# Substitutions at an antibody interface with a bacterial protein

The target is a bacterial carboxymuconolactone decarboxylase-like domain-containing protein.

Target sequence: MPRQTAPRALTSVAPKLVELTDDVLFGDVWERTELSPRDRSLVTVTALAALYRTEQLGFHLELALANGLTKEELGEALTHLAFYAGWPSAMTAVAQLKSIAEEPEGPNS

Starting antibody Fv, numbered sequentially along each chain: VH: QVQLVQSGAEVKKPGASVKVSCKASGYTFTDFFINWVRQAPRQGLEWMGMIYPRDGFTRYAQKFKDRVTMTRDTSTSTVYMELSSLRSEDTAVYYCARTLLSEKGYLTEYWGQGTLVTVSS VL: DIVMTQTPLSLSVTPGQPASISCRSSESVRFNDYNYRLYWYLHKPGQPPQLLIYLVSNRYSGVPDRFSGSGSGTDFTLKISRVEAEDVGVYYCMQFMRLRATFGGGTKVEIK

Here is the predicted structure of the unmutated complex.
Amino acid sequence: MPRQTAPRALTSVAPKLVELTDDVLFGDVWERTELSPRDRSLVTVTALAALYRTEQLGFHLELALANGLTKEELGEALTHLAFYAGWPSAMTAVAQLKSIAEEPEGPNS
Amino acid sequence: QVQLVQSGAEVKKPGASVKVSCKASGYTFTDFFINWVRQAPRQGLEWMGMIYPRDGFTRYAQKFKDRVTMTRDTSTSTVYMELSSLRSEDTAVYYCARTLLSEKGYLTEYWGQGTLVTVSS
Amino acid sequence: DIVMTQTPLSLSVTPGQPASISCRSSESVRFNDYNYRLYWYLHKPGQPPQLLIYLVSNRYSGVPDRFSGSGSGTDFTLKISRVEAEDVGVYYCMQFMRLRATFGGGTKVEIK
């Protein structure tokens, strides 16, 4: 997957959390082969959508596309999620997916 | 250590295609995006699109989406940008650049040397 | 597409004097609570573009501290506290939202 690190701005407040994010979350867990980066992105997107973490969801939708998930697969996952985590959270996530994954409309420049 | 080496200058006629190569070295090729930016004479920088080499994921600027194709060959750590149906206004220097997509956003740190493409009748 | 408007189009600056470049986006470039996806580049004659500032205000490695960036919402500023001869070139702001980048039109900085 694309190389990932924690936000540097948080270091002044939570240096250990920044270190754990870099070294353990991205440097270890995301690199473990029991799940592919693609599958890890699917787990992450569904968890963030379900918990209504819209501030973090956008990046993970971008990462999911980079890790090989398609707009169609992500749309299906969010449709499935609506029945378990709630319709409003799923619809909000679908709107973010549309904004990120689709081509801009028509004559906009 | 990080290097992006582009193919040489090209002269093309209107209606032709051009394929510019960008060979990467000094880093893990599949960890980073490559984007393409051009500059026509007396014009500003213009983003054309990007490719993620691991799986070939691409995103193109709206202006170029019908004429540009970006591909890669992971065995040679090389990306390609092909622009078709060339016009005189496509005369420009074309740059490839390595981009990290992360929570730091879109960090473009390393650039190729540029490839001049001249389109003339 | 998000349009990036830079002002002025050019600056002619006495060496050692400050310079200020404005960039305005047609819509918000706020990506999340912590970051606006707004960047500054310098394109010197005969060289590839080089990154100066990322995420509004962070200087890239090796960029002198006379360069500073600021702003929020849709309005952003690059400042050079003391312009030097090596700062000559064209400055661009750039945004990256929704997996697409756009550059501003550029601001040419030259020495009087």

All structures and binding changes described here are computational predictions, not experimental observations.

## Mutant 1

Changing L to N at VH position 101 and D to N at VL position 33 gives a mutant predicted to bind far more weakly than the starting design, our baseline. In the baseline, VH L101 and VL D33 use their backbones to hydrogen-bond to target Q4 and E55, respectively. The mutant has no reliable modelled complex, so its contacts are unknown, and neither substitution can be blamed alone.

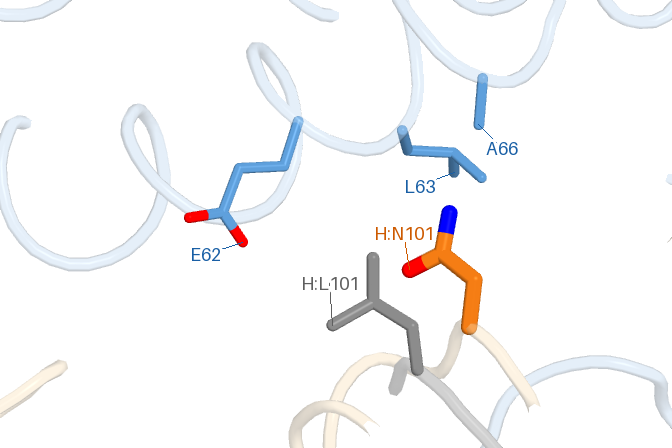
L to N at VH position 101, with the old side chain gray, the new one orange, and target E62, L63 and A66 blue. Each close-up shows one of several predicted models, with close polar atoms joined by dashes; only those that persist from model to model count as bonds in the text.

## Mutant 2

With F to L at VH position 32, the mutant scores below the baseline. VH F32, in CDR-H1, only grazes target R3, and the mutant cannot be placed with confidence. So slight a contact explains little, though the ring may help support the loop.

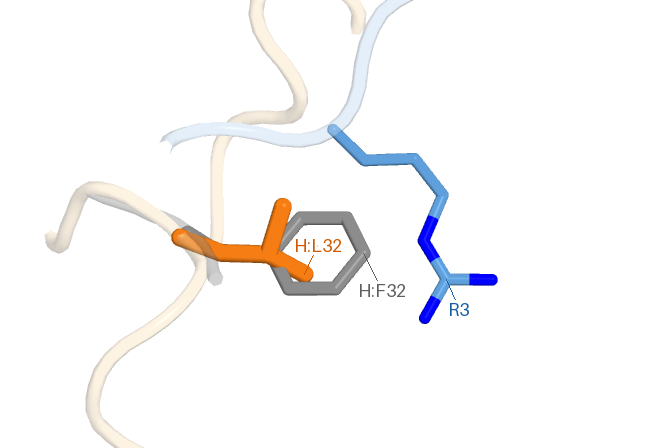
F to L at VH position 32, overlaid on the baseline pose near target R3.

## Mutant 3

This mutant combines L to K at VH position 100 with R to K at VL position 37 and is predicted to bind far worse. VH L100 rests against target R3, while VL R37 forms a salt bridge with target E62. A lysine near target R3 could be repelled, but with two substitutions and no dependable pose, that is conjecture.

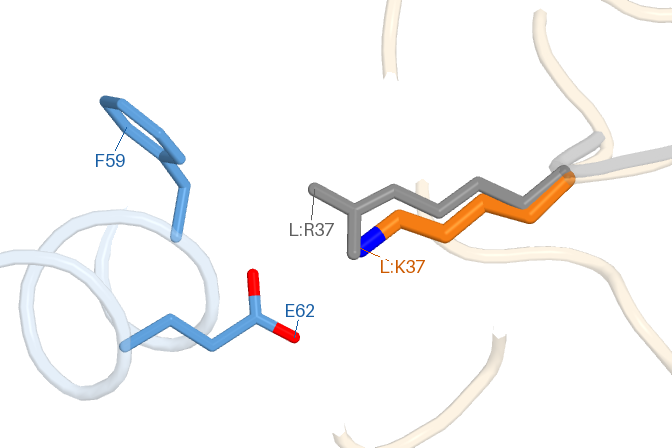
R to K at VL position 37, overlaid on the baseline pose near target F59 and E62.

## Mutant 4

With R to L at both VH position 59 and VL position 100, the mutant scores far below the baseline. VH R59 hydrogen-bonds to the backbone of target I100 and E102, and VL R100 pairs with target E103 while touching target P104. A leucine side chain can make neither kind of polar interaction. The mutant's placement is uncertain, as is each substitution's share of the loss.

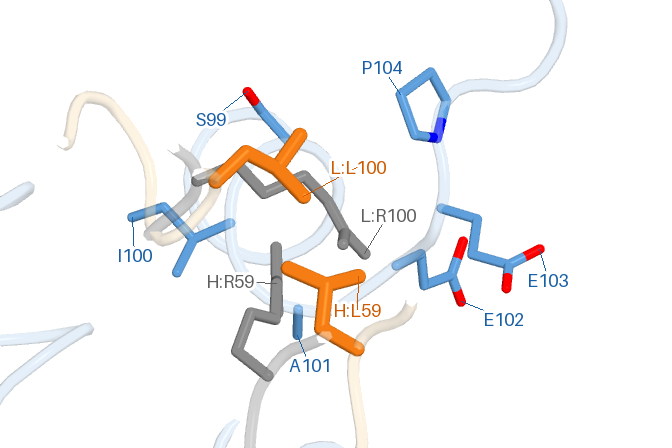
R to L at VH position 59 and VL position 100, with target residues S99 through P104.

## Mutant 5

Pairing F to P at VH position 57 with R to K at VL position 37 yields a mutant predicted to bind much more weakly. In the baseline, VH F57 lies against target L65 and VL R37 pairs with target E62. Proline removes an aromatic surface and may distort CDR-H2, but no trustworthy pose is available to check this.

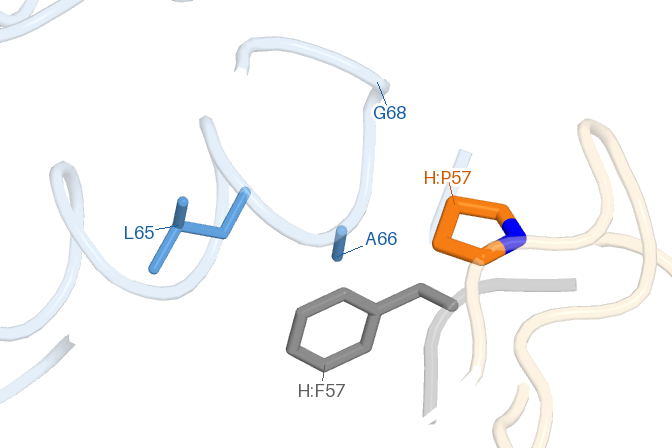
F to P at VH position 57, with target L65, A66 and G68.

## Mutant 6

After R to N at VL position 98, the mutant scores about level with the baseline and is not kept. Both side chains touch target S99 and I100, and asparagine adds a hydrogen bond to that serine. Meanwhile, CDR-H3 trades a backbone bond to target Q4 for one to target T5. An extra hydrogen bond need not bring a net gain.

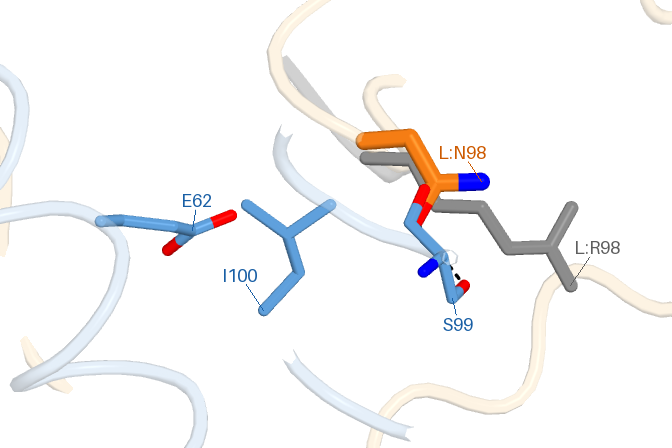
R to N at VL position 98, with target E62, S99 and I100.

## Mutant 7

The mutant carrying R to P at VL position 37 and L to I at VL position 99 is predicted to bind far worse. Proline cannot keep the salt bridge to target E62, and isoleucine reshapes a side chain that fits against target E62 and I100. Either could matter, and the complex is too uncertain to show new contacts.

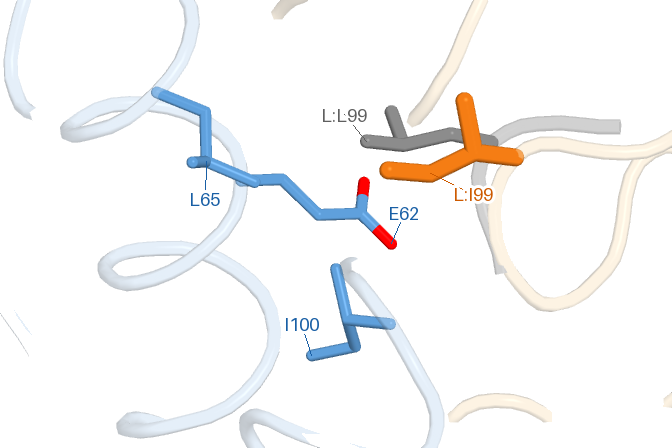
L to I at VL position 99, with target E62, L65 and I100.

## Mutant 8

With Y to I at VH position 52 and R to E at VH position 59, the mutant scores far below the baseline. VH Y52 contacts target M1, P2 and A66, while VH R59 donates hydrogen bonds to the target backbone. No reliable pose emerges. Losing the ring may be costly, as may placing a negative charge near target E102 and E103.

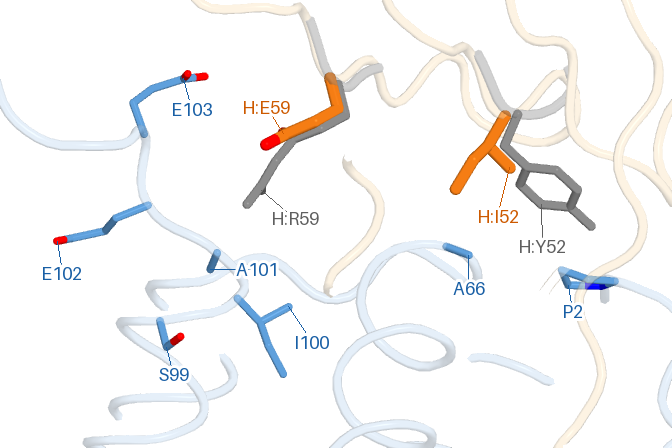
Y to I at VH position 52 and R to E at VH position 59, overlaid on the baseline pose with target P2, A66 and S99 through E103.

## Mutant 9

Substituting L to E at VH position 100 leaves predicted binding about the same, and the baseline stands. Leucine's contact with target R3 gives way to a glancing one with target P2, and VH R59 loses its bond to the backbone of target I100. This CDR-H3 position apparently does not require a hydrophobic side chain.

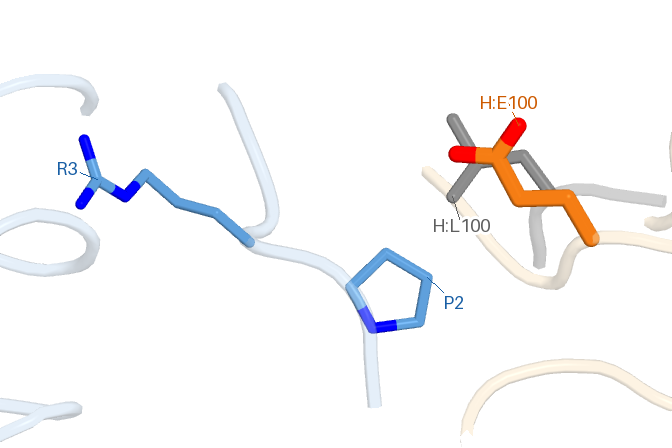
L to E at VH position 100, with target P2 and R3.

## Mutant 10

With D to S at VH position 55, the mutant is predicted to bind far more tightly. Aspartate only brushes target L65 through G68, where a helix ends. Serine hydrogen-bonds to the backbone of target A66, and VL L99 gains contact with target L65.

The end of a helix exposes carbonyl oxygens, which plausibly suit a small hydroxyl donor much better than a negative carboxylate. This mutant becomes the baseline.

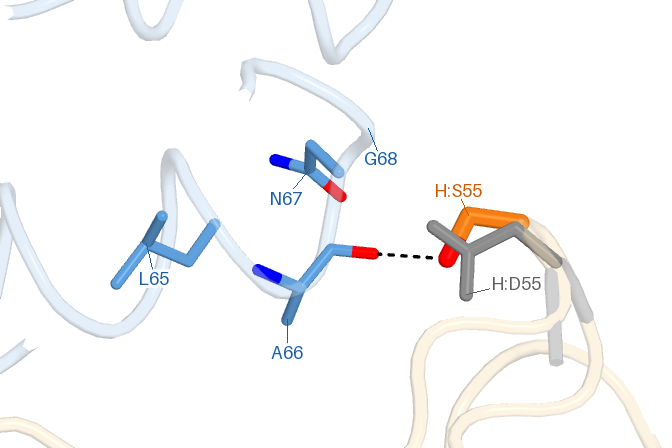
D to S at VH position 55, with target L65, A66, N67 and G68.

## Mutant 11

Combining K to H at VH position 104 with D to S at VL position 33 gives a mutant that scores above the baseline. Both old residues sit near like charges: VH K104 by target R8, and VL D33 by target E55. Histidine instead lies against target P7 and A9, while serine keeps the backbone bond to target E55 and adds one from its side chain.

Relief of repulsion is a likely reason, although the two contributions cannot be separated. Both substitutions carry forward.

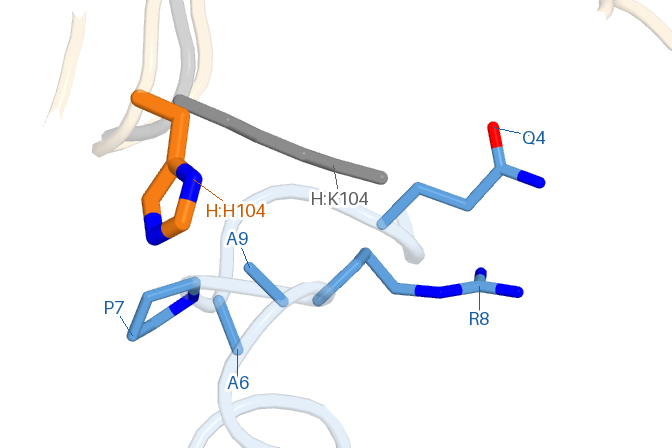
K to H at VH position 104, with target Q4 and A6 through A9.

## Mutant 12

With H to E at VH position 104 and R to K at VL position 98, the mutant is predicted to bind better. Where histidine only touches target P7 and A9, glutamate contacts target P7 and R8 and hydrogen-bonds to the backbone of target R8 and A9. These residues begin a helix, where free NH groups typically welcome a carboxylate.

VL K98 largely withdraws from target S99 and I100. The contacts therefore suggest glutamate as the source of the gain, but it is not tested alone. Both substitutions enter the baseline.

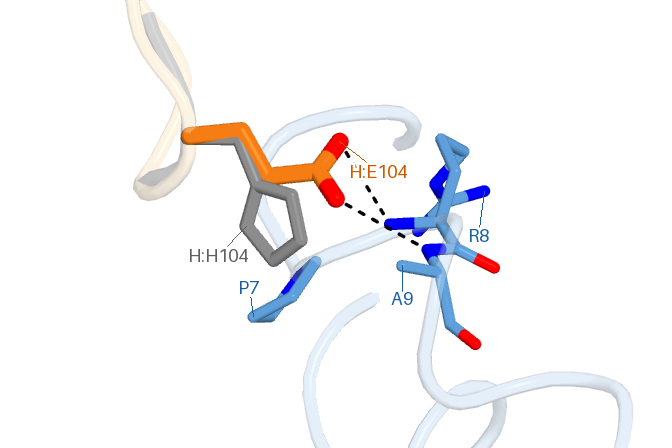
H to E at VH position 104, with target P7, R8 and A9.

## Mutant 13

The mutant with F to Y at VH position 57 and R to K at VL position 37 is predicted to bind more weakly. Tyrosine still covers target L65 and A66, and lysine still pairs with target E62, so the direct contacts do not explain the drop. Elsewhere, VH R59 loses a salt bridge to target E103 and VL F31 leaves target G58 and E62. These losses may outweigh the contacts gained, such as a bond from VL K98 to target S99.

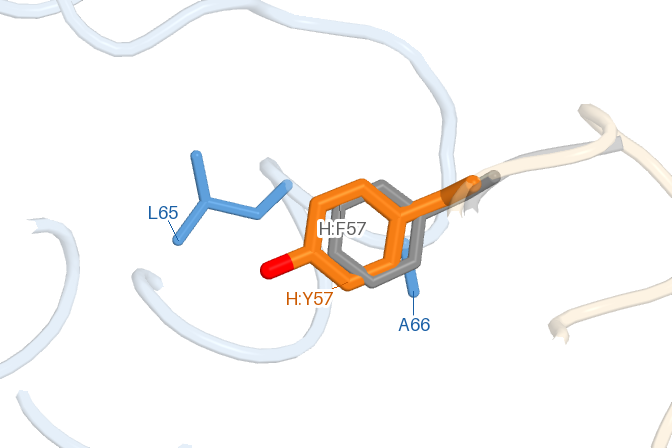
F to Y at VH position 57, with target L65 and A66.

## Mutant 14

Given Y to T at VH position 52 and E to Y at VH position 104, the mutant scores far below the baseline. Threonine preserves contact with target A66. The new tyrosine touches target P7 but lacks glutamate's bonds to the backbone of target R8 and A9. That loss is a plausible cause, though CDR-H2 contacts also shift and the threonine may share responsibility.

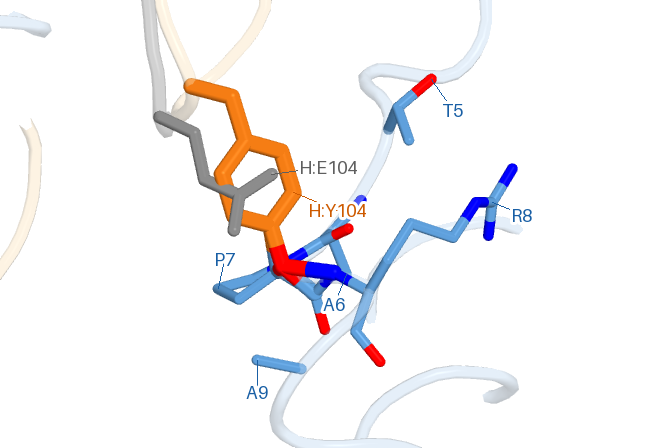
E to Y at VH position 104, with target T5 through A9.

## Mutant 15

With S to H at VL position 33, the mutant is predicted to bind about as well as the baseline, which keeps serine. The backbone bond to target E55 persists, and packing replaces the side-chain hydrogen bond. Serine's hydroxyl thus seems dispensable here.

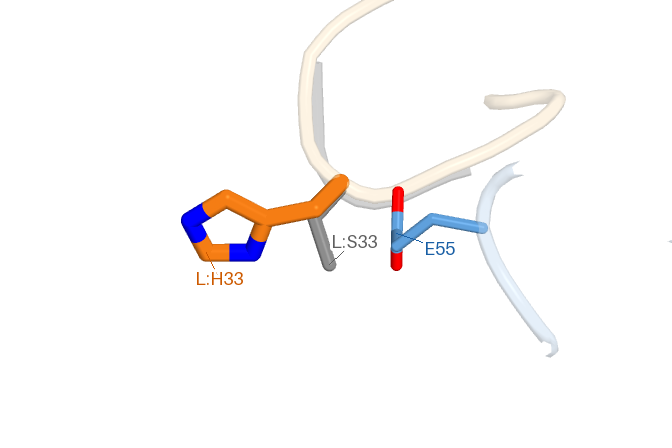
S to H at VL position 33, with target E55.

## Mutant 16

Changing D to L at VH position 31 and R to Q at VH position 59 gives a mutant that scores on a par with the baseline and is not kept. Leucine gives up aspartate's contacts with target M1 and P2 but removes a like charge near target E31, which now pairs with VH R54. Glutamine loses the salt bridge to target E103. The gains and losses may cancel, or each may be small.

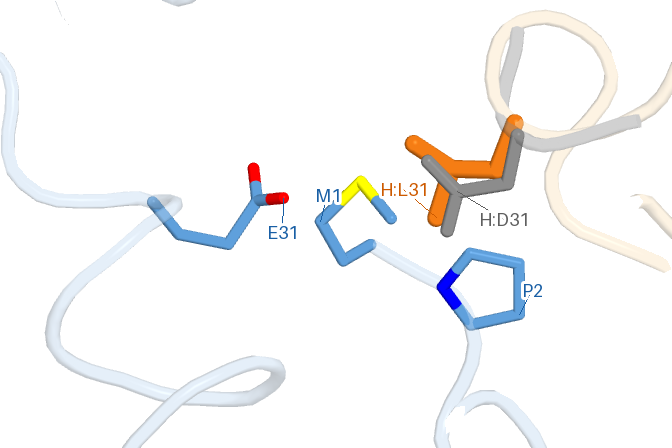
D to L at VH position 31, with target M1, P2 and E31.

## Mutant 17

With L to Y at VH position 101, the mutant is predicted to bind worse. Leucine sits against target F59 and E62. Tyrosine touches target F59 and L63, and hydrogen-bonds to target E62 and the backbone of target F59. However, VH Y106 loses its own bond and packing with target E62, suggesting that the larger residue gains contacts at a neighbor's expense.

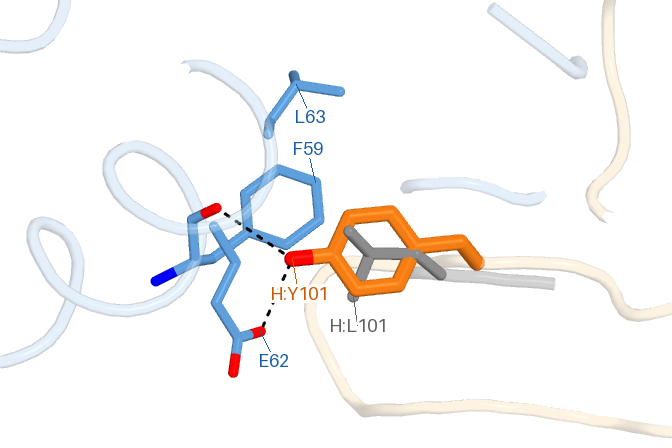
L to Y at VH position 101, with target F59, E62 and L63.

## What the predictions favor

Mutant 12 ranks best overall and is predicted to bind far more tightly than the start. It differs by D to S at VH position 55, K to E at VH position 104, D to S at VL position 33 and R to K at VL position 98.

Final sequence: VH: QVQLVQSGAEVKKPGASVKVSCKASGYTFTDFFINWVRQAPRQGLEWMGMIYPRSGFTRYAQKFKDRVTMTRDTSTSTVYMELSSLRSEDTAVYYCARTLLSEEGYLTEYWGQGTLVTVSS VL: DIVMTQTPLSLSVTPGQPASISCRSSESVRFNSYNYRLYWYLHKPGQPPQLLIYLVSNRYSGVPDRFSGSGSGTDFTLKISRVEAEDVGVYYCMQFMKLRATFGGGTKVEIK

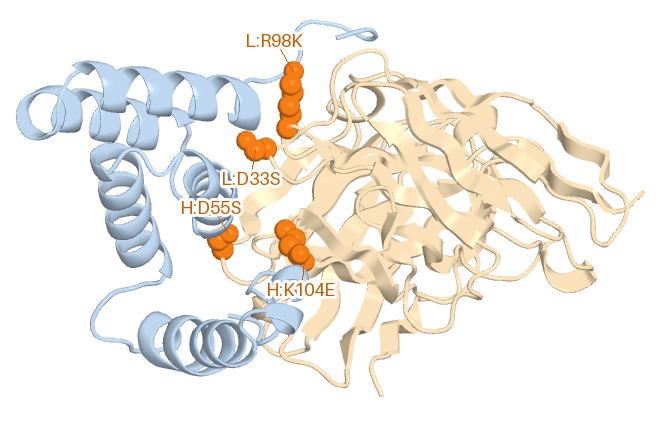
The final complex, with the target pale blue, the binder pale orange and the side chains that differ from the start as orange spheres.

In this confidently modelled interface, VH F33, Y52 and F57 gather around target A66. VH L101, VL F31 and VL L99 cover the patch formed by target F59, E62 and I100. VL R37 and VH Y106 give target E62 polar partners, and VL R100 pairs with target E103. The predictions favor keeping these aromatic, aliphatic and basic residues, although most are changed only in pairs or not at all.

The clearest preference is for a small hydrogen-bond donor at VH position 55. Paired substitutions also support a carboxylate at VH position 104, facing the start of a target helix, and an uncharged residue such as serine or histidine at VL position 33. VH position 100 tolerates glutamate, and VL position 98 tolerates asparagine.

The predictions argue against tyrosine at VH position 101 and leucine at VH position 32. Less directly, they discourage prolines at the contact positions tested and like charges beside target R8 or E55.